Interviewer: Which surface does this nanobody cover on its target, a halobacterial output domain-containing protein from Halobacteria?

The target sequence is: MSETVESQFTVRDIVNDDIWLKDLNRGLTVAVEATSPHYTAEIRQKISDLSTGDTITAELESQNQLRTIWVFDDVEVETEGTAHRATV

The starting nanobody is: QVQLVESGGGSVQAGGSLRLSCAASGSVSSFNIVGWFRQAPGKEREGVAALNRWLGKAYYANSVKGRFTVSLDNAKNTVYLQMNSLKPEDTALYYCAAILNVDDSSSSDANRWYWGQGTQVTVSA

Predicted complex (target, then binder):
């Protein structure tokens, strides 16, 4: 059985083949697999564009009965975590 | 340093009960996701039970539903696995693993799975 969750997250880290997200609504951390045979080329491209500090909206799907393994069904960057803009 | 330490394993007759503990130490504020896993000799490691605070639910392998219960004591940063109606097939090395909330959320310690060293459970016929 699978479970899906849609929320907003901050990308906390990208390490050890995982993307670490803090859920801005629930205030807790979840790990999402950076690679998976589940991913289309489109999703793989969106994942490759993520950076630490980004705020994203994502739909996550569980991959196991214990709900400890998660993948993206969709992801969109809302706010990039880049340096502030230079003064105009 | 953040660590997970299991305890409560031992030998018991079939039909008996044991309670395993998984204590988090170090600068840890709470559990995010914690799972219990087991591995018997010659078998692959399998998931047994998980408590997911992110979803507010507990989940169980079919082989243990109705017999095992996972619970959390936030004040002690300790997760329990209550194992009732034990069978010889439950004999295994039991591990806890968790994603933790640490006191410094910017720390790399917040962004990893932690694993315990395991505690042995042996169930005699």
């Amino acid at each position: 059985m699978s479970e899906t969750v849609e929320s907003q997250f901050t990308v906390r880290d990208i390490v050890n083949d995982d993307i670490w997200l803090k859920d801005l609504n629930r205030g807790l951390t979840v790990a999402v697999e950076a690679t998976s045979p589940h991913y289309t080329a489109e999703i793989r491209q969106k994942i490759s564009d993520l950076s630490t500090g980004d705020t994203i909206t994502a739909e996550l799907e569980s991959q196991n009965q214990l709900r400890t393994i998660w993948v993206f069904d969709d992801v969109e960057v809302e706010t990039e975590g880049t340096a502030h803009r230079a003064t105009v | 340093q953040v660590q997970l330490v299991e305890s409560g394993g031992g030998s018991v007759q079939a039909g008996g009960s044991l309670r395993l503990s998984c204590a988090a130490s170090g600068s840890v504020s709470s559990f995010n996701i914690v799972g219990w896993f087991r591995q018997a000799p010659g078998k692959e490691r399998e998931g047994v039970a998980a408590l997911n605070r992110w979803l507010g639910k507990a989940y169980y392998a079919n082989s243990v539903k109705g017999r095992f219960t996972v619970s959390l004591d936030n004040a002690k940063n300790t997760v329990y696995l209550q194992m009732n109606s034990l069978k010889p097939e439950d004999t295994a090395l039991y591990y806890c693993a968790a994603i933790l909330n640490v006191d410094d959320s910017s720390s790399s310690d917040a962004n990893r799975w932690y694993w315990g060293q395991g505690t042995q459970v042996t169930v005699s016929a």

Designer: It covers strands and loops bearing a hydrophobic patch around the target's Val5, Phe9, Leu60 and Trp70, met by CDR2, and an area around Trp20, met by CDR3. CDR1 lies against the target's Leu28 and Thr29. Numbering is sequential along each chain, not by an antibody scheme. All structures and outcomes here are predictions, with no affinity measurements behind them.

Interviewer: What does L55Y/Y59F/N111H do to the starting design?

Designer: The predicted effect is negative. Binder Tyr55 adds packing on target Val5 and Arg67, and His111 hydrogen-bonds to target Asp13. But Phe59 lacks the hydroxyl that bonded to target Glu3, and the binder's Lys57 loses its salt bridge to that residue. Leaving Glu3 without these partners may outweigh the gains.

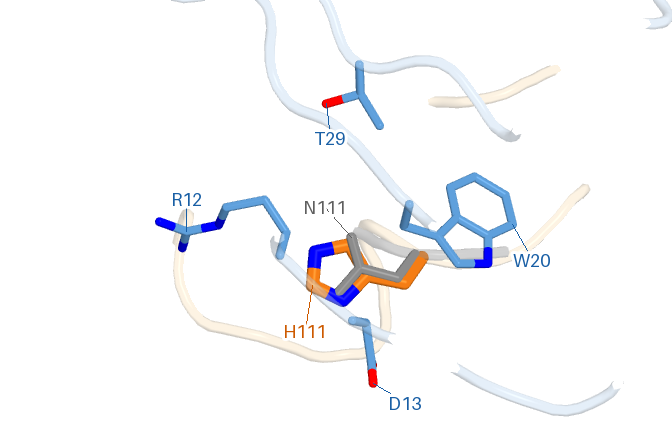
N111H beside target Arg12, Asp13 and Trp20, with the old side chain gray, the new one orange and target residues blue. Each close-up shows one of several predicted models, with close polar atoms joined by dashes; a bond that most other predictions lack is treated as absent in the text.

Interviewer: And L55V/Y59M/S105E?

Designer: The modelled interface deteriorates. Binder Glu105 trades a backbone hydrogen bond to target Arg12 for a salt bridge with Lys22, and Val55 moves from target Trp70 to Glu3. Met59 still packs on target Leu66 and Arg67, but Glu3 again loses its hydrogen bond and salt bridge, a plausible shared cost.

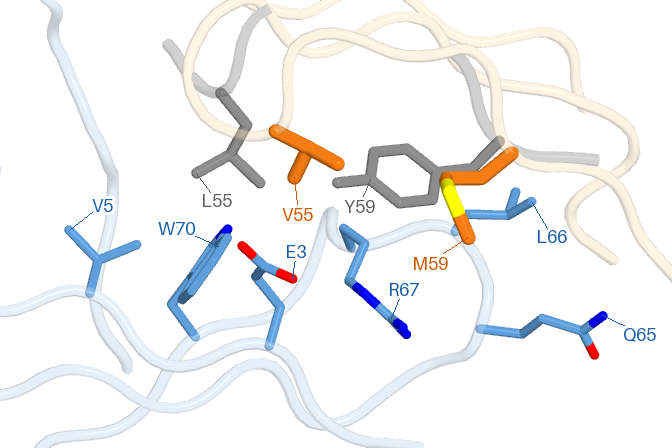
Y59M and L55V near target Glu3, Leu66, Arg67 and Trp70.

Interviewer: How does W54F/L55V/I99T fare?

Designer: It is a poorer predicted binder. The binder's Trp54 fills the hydrophobic patch and hydrogen-bonds to target Asp23. Phenylalanine keeps most of the packing but loses Leu28 and, having no ring NH, that bond. Binder Val55 still touches target Trp70, and Thr99 still touches Trp20. I suspect the lost indole, though it isn't changed alone.

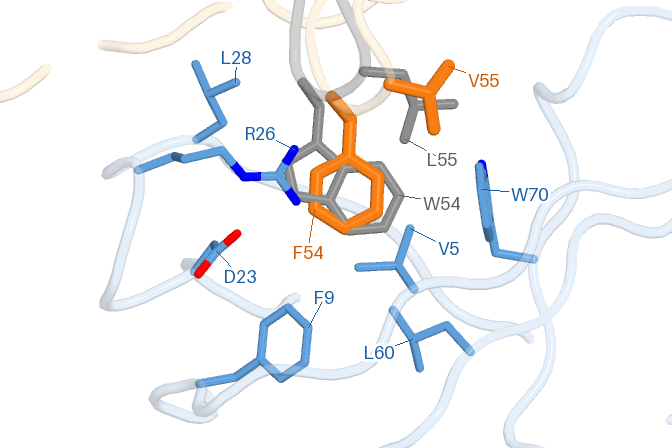
W54F and L55V among target Val5, Phe9, Asp23, Leu28 and Trp70.

Interviewer: What about N52F by itself?

Designer: Predicted affinity falls sharply. Binder Asn52 hydrogen-bonds to the backbone of target Arg67, whereas phenylalanine only packs against Arg67 and Thr68. The binder's Trp54 also loses contact with target Phe9, suggesting that the bulky ring disturbs its neighbor's fit.

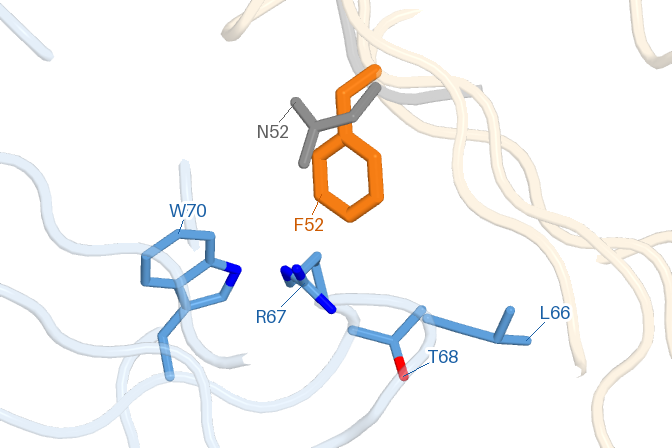
N52F beside target Leu66, Arg67, Thr68 and Trp70.

Interviewer: What comes of R53K/L55P/A110I?

Designer: It is predicted to impair binding severely. Binder Lys53 only grazes target Leu28, as arginine does, and Ile110 makes no lasting contact. Pro55 touches target Glu3 and Trp70, but the binder loses Trp54's backbone bond to Arg26 and Lys57's salt bridge to Glu3. Proline's constrained backbone may distort CDR2.

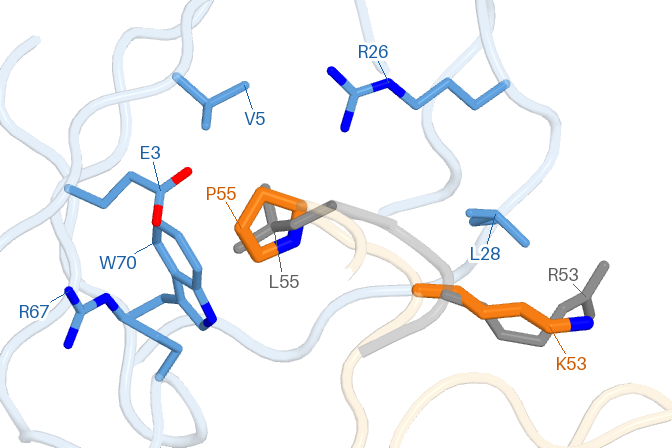
L55P and R53K near target Glu3, Arg26, Leu28 and Trp70.

Interviewer: And N32E, in CDR1?

Designer: The effect on predicted binding is negative. Like asparagine, the binder's glutamate packs on target Leu28 and Thr29 and bonds to the Thr29 backbone. The contacts don't explain the decline, though a longer, charged side chain may be awkward here.

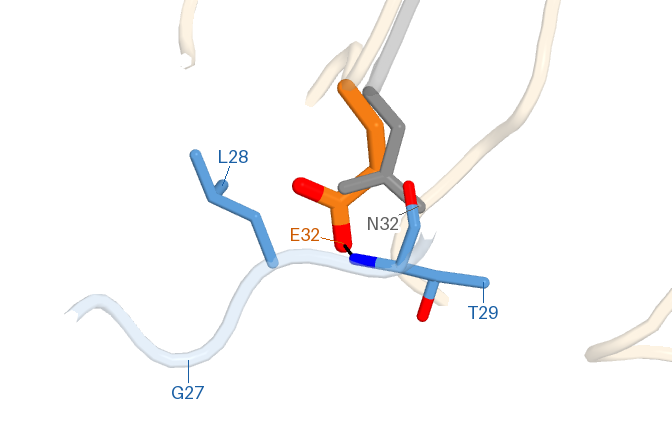
N32E against target Gly27, Leu28 and Thr29.

Interviewer: Where does L55I/N101Y/R112K land?

Designer: Predicted affinity is essentially unchanged, so the starting sequence remains the working design. Binder Ile55 adds target Val5, Tyr101 packs on Trp20 and bonds to Asp13, and Lys112 forms salt bridges with Asp18 and Glu33. Meanwhile, binder Asn111 loses Asp13 and Trp113 loses Trp20, so the gains may merely replace existing contacts.

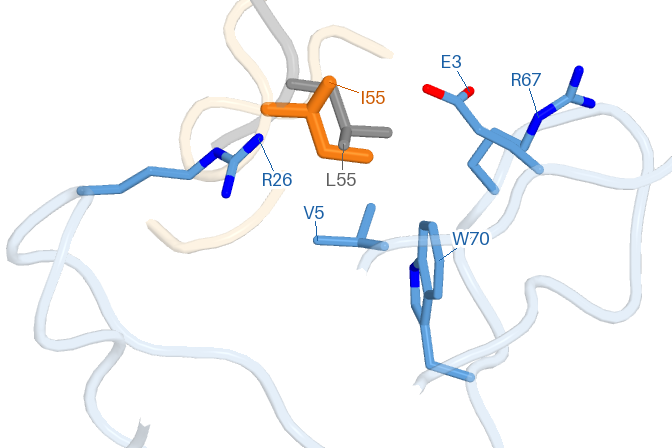
L55I near target Glu3, Val5 and Trp70.

Interviewer: What happens with N32S?

Designer: The modelled interface improves, and this becomes the working design. Binder Ser32 keeps the bond to the target's Thr29 backbone but gives up packing on Leu28. The binder's Asn101 now packs on Leu28 and hydrogen-bonds to Thr29. A smaller polar residue seems to leave room for CDR3 to approach.

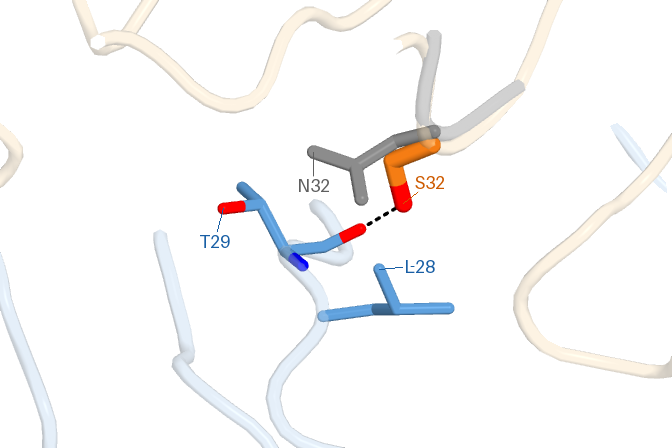
N32S beside target Leu28 and Thr29.

Interviewer: What does I99H do on that background?

Designer: The predicted effect is about neutral, and it isn't kept. Binder His99 retains packing on target Trp20, loses Thr29 and adds a hydrogen bond to Asp18. The pose shifts, bringing binder Leu55 onto target Val5 but costing Ala50 its contact with Leu66 and Asn52 its bond to Arg67. These changes apparently cancel.

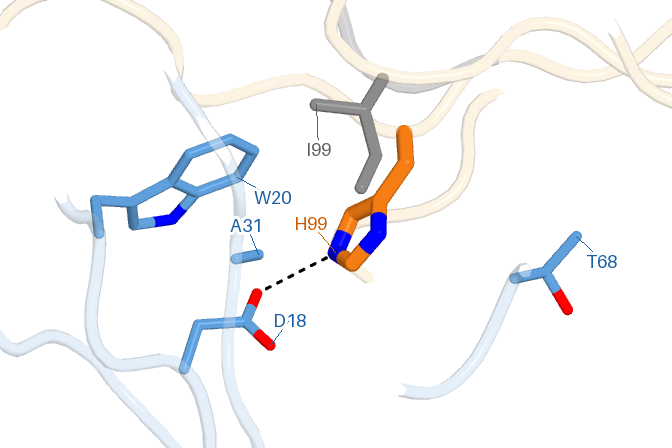
I99H near target Asp18 and Trp20, with the old binder laid onto the new pose.

Interviewer: How about W54K/S105Y/S108N?

Designer: This candidate is a far poorer predicted binder. No reliable pose emerges, so its contacts can't be described. In the working design, binder Ser105 and Ser108 contribute little contact, while Trp54 fills the hydrophobic patch. Putting a charged, flexible lysine there is the likeliest cause, though the substitutions aren't separated.

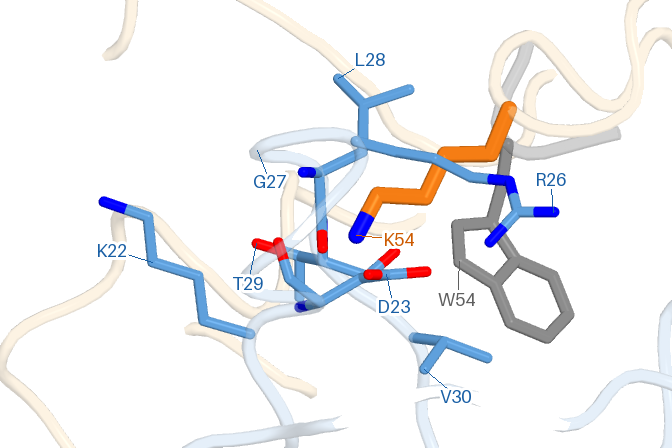
W54K near target Asp23, Arg26, Leu28 and Val30, with the variant laid onto the earlier design's pose.

Interviewer: And R53L/S108H/A110S?

Designer: Predicted affinity rises, and all three enter the working design. Binder His108 hydrogen-bonds to target Asp13, which serine only brushes, while Leu53 and Ser110 just skim Leu28 and Asn16, respectively. Elsewhere, binder Val102 gains packing on target Trp20 and a backbone bond to Thr29, and Arg112 forms a salt bridge with Asp18, although Asn111 loses Asp13 and Trp20. CDR3 seems better seated, but no single substitution can take the credit.

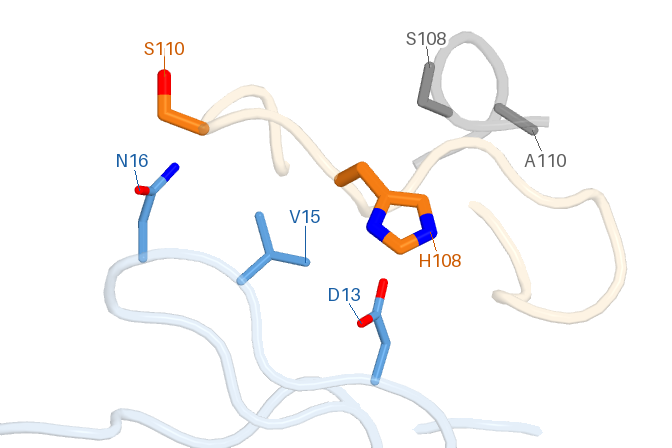
A110S and S108H near target Asp13, Val15 and Asn16, with the old binder laid onto the new pose.

Interviewer: What does A50W/N101D/D109M bring?

Designer: The modelled interface deteriorates badly. Binder Asp101 adds a bond to the target's Thr29 backbone, and Met109 hardly reaches Asp13. Trp50 packs only on target Leu66, as alanine does. Binder Asn62 loses its backbone bond to target Gln65, and Arg112 its packing on Trp20 and Ala31. The bulky tryptophan might wedge the partners apart, but that is an inference.

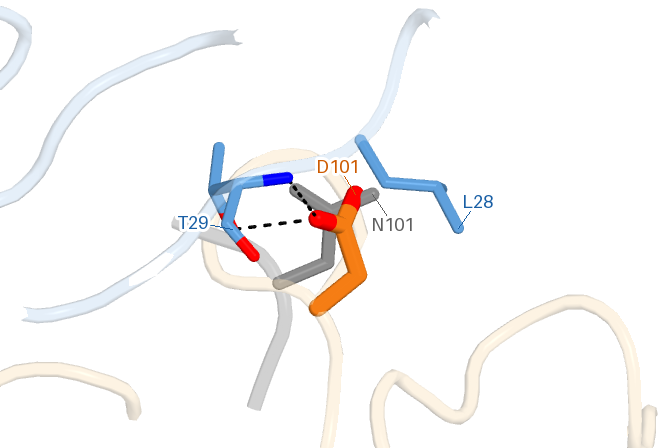
N101D beside target Leu28 and Thr29.

Interviewer: And F31Y/A58T/V102I?

Designer: It is predicted to improve binding and is carried forward. Binder Ile102 keeps valine's packing on target Trp20 and backbone bond to Thr29. Tyr31, like phenylalanine, only brushes target Leu28, and position 58 still makes no lasting contact. Binder Leu100 gains a backbone bond to Thr29, while Asn52 loses its bond to Arg67. Closer pairing of CDR3 with that target strand may explain the gain, whichever substitution causes it.

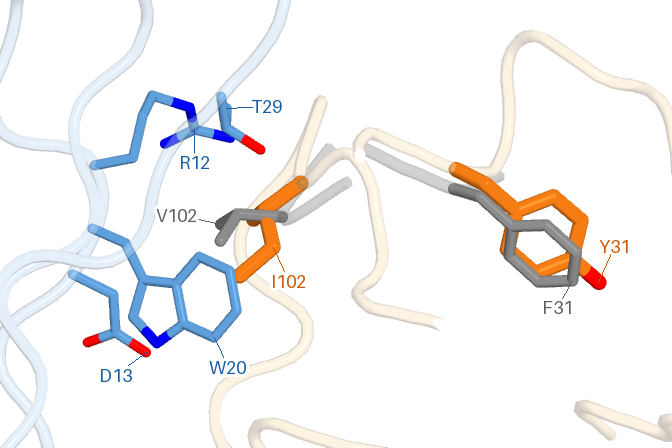
V102I and F31Y, with target Arg12, Asp13, Trp20 and Thr29.

Interviewer: What is the result of S32Y/I99A/H108S?

Designer: Predicted affinity falls. Binder Tyr32 leaves target Thr29 to pack on Trp20, Val30 and Ala31, bonding to the Ala31 backbone. Ala99 loses isoleucine's packing on Trp20, and neither residue at 108 now holds a steady contact. The binder's Leu100 and Ile102 both lose their backbone bonds to Thr29, consistent with a large residue at 32 crowding CDR3, though Ala99 could also contribute.

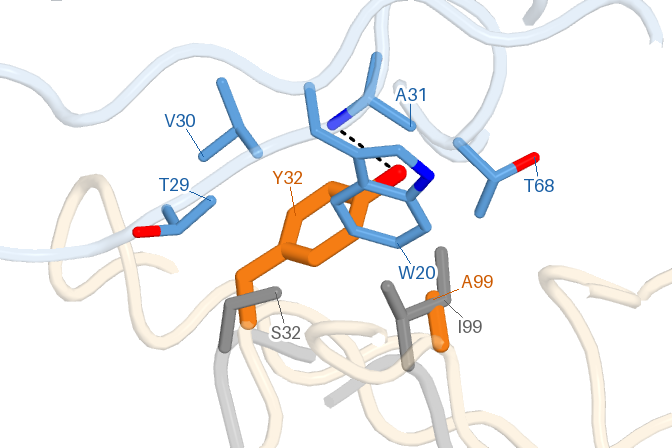
S32Y and I99A near target Trp20, Thr29, Val30 and Ala31.

Interviewer: What about R112H alone?

Designer: It makes a poorer predicted binder. The binder's Arg112 packs on target Trp20 and Ala31 and forms salt bridges with Asp18 and Glu33. Histidine, shorter and mostly uncharged, only grazes Trp20. The pose shifts, and binder Leu100 loses its bond to target Thr29. That acidic pair appears to favor a long, positive side chain.

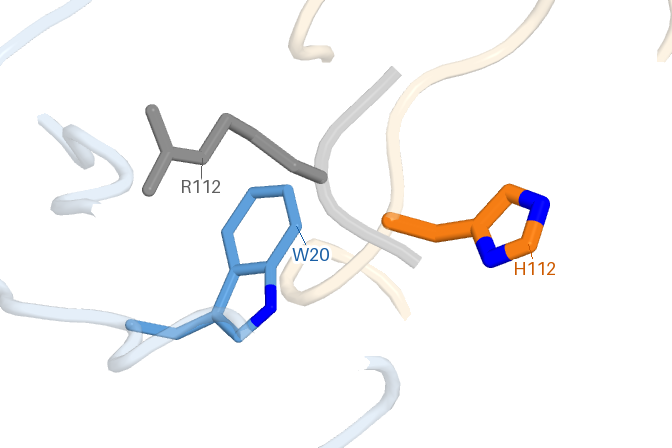
R112H beside target Trp20, with the old binder laid onto the new pose.

Interviewer: And L53S?

Designer: The predicted effect is strongly negative. Either binder residue only skims target Leu28, so direct contacts don't explain it. Binder Leu100 loses its backbone bond to target Thr29, and the backbone bond to Gln65 passes from binder Asn62 to Tyr60. Leucine may support the binding loops' shape.

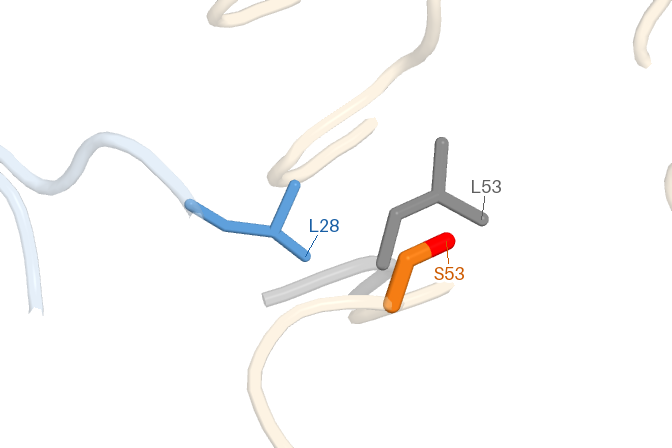
L53S beside target Leu28.

Interviewer: Which design comes out best overall?

Designer: The one carrying F31Y/N32S/R53L/A58T/V102I/S108H/A110S. It is a far better predicted binder than the start, with a confidently modelled interface.

Its sequence is: QVQLVESGGGSVQAGGSLRLSCAASGSVSSYSIVGWFRQAPGKEREGVAALNLWLGKTYYANSVKGRFTVSLDNAKNTVYLQMNSLKPEDTALYYCAAILNIDDSSSHDSNRWYWGQGTQVTVSA

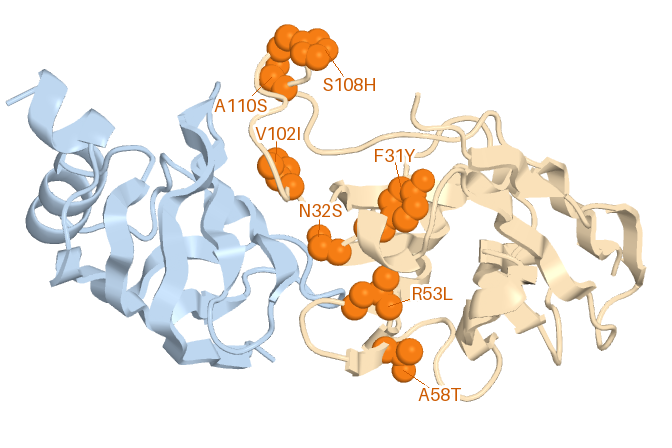
The final complex, with the target pale blue, the binder pale orange and side chains that differ from the start as orange spheres.

Interviewer: So what does this target want from a binder?

Designer: In CDR2, the predictions favor tryptophan at binder position 54, filling the hydrophobic patch and bonding to target Asp23, with leucine beside it at 55. Binder Lys57 and Tyr59 supply a positive charge and a hydroxyl for target Glu3. Leucine is favored over serine at 53, despite its scant contact.

Along target Thr29, they favor a small polar residue at binder position 32, with CDR3 residues 100 to 102 close enough to hydrogen-bond. Target Trp20 suits aliphatic packing from binder Ile99 and Ile102, while Asp18 and Glu33 suit the long, positive Arg112.

They disfavor phenylalanine at binder position 52, glutamate at 32 and histidine at 112. Less certainly, since these come with other substitutions, they argue against replacing Trp54, removing the Tyr59 hydroxyl, proline at 55 and large aromatics at 32 or 50. Throughout, new contacts tend not to help predicted binding when they cost the bonds to target Glu3 or Thr29.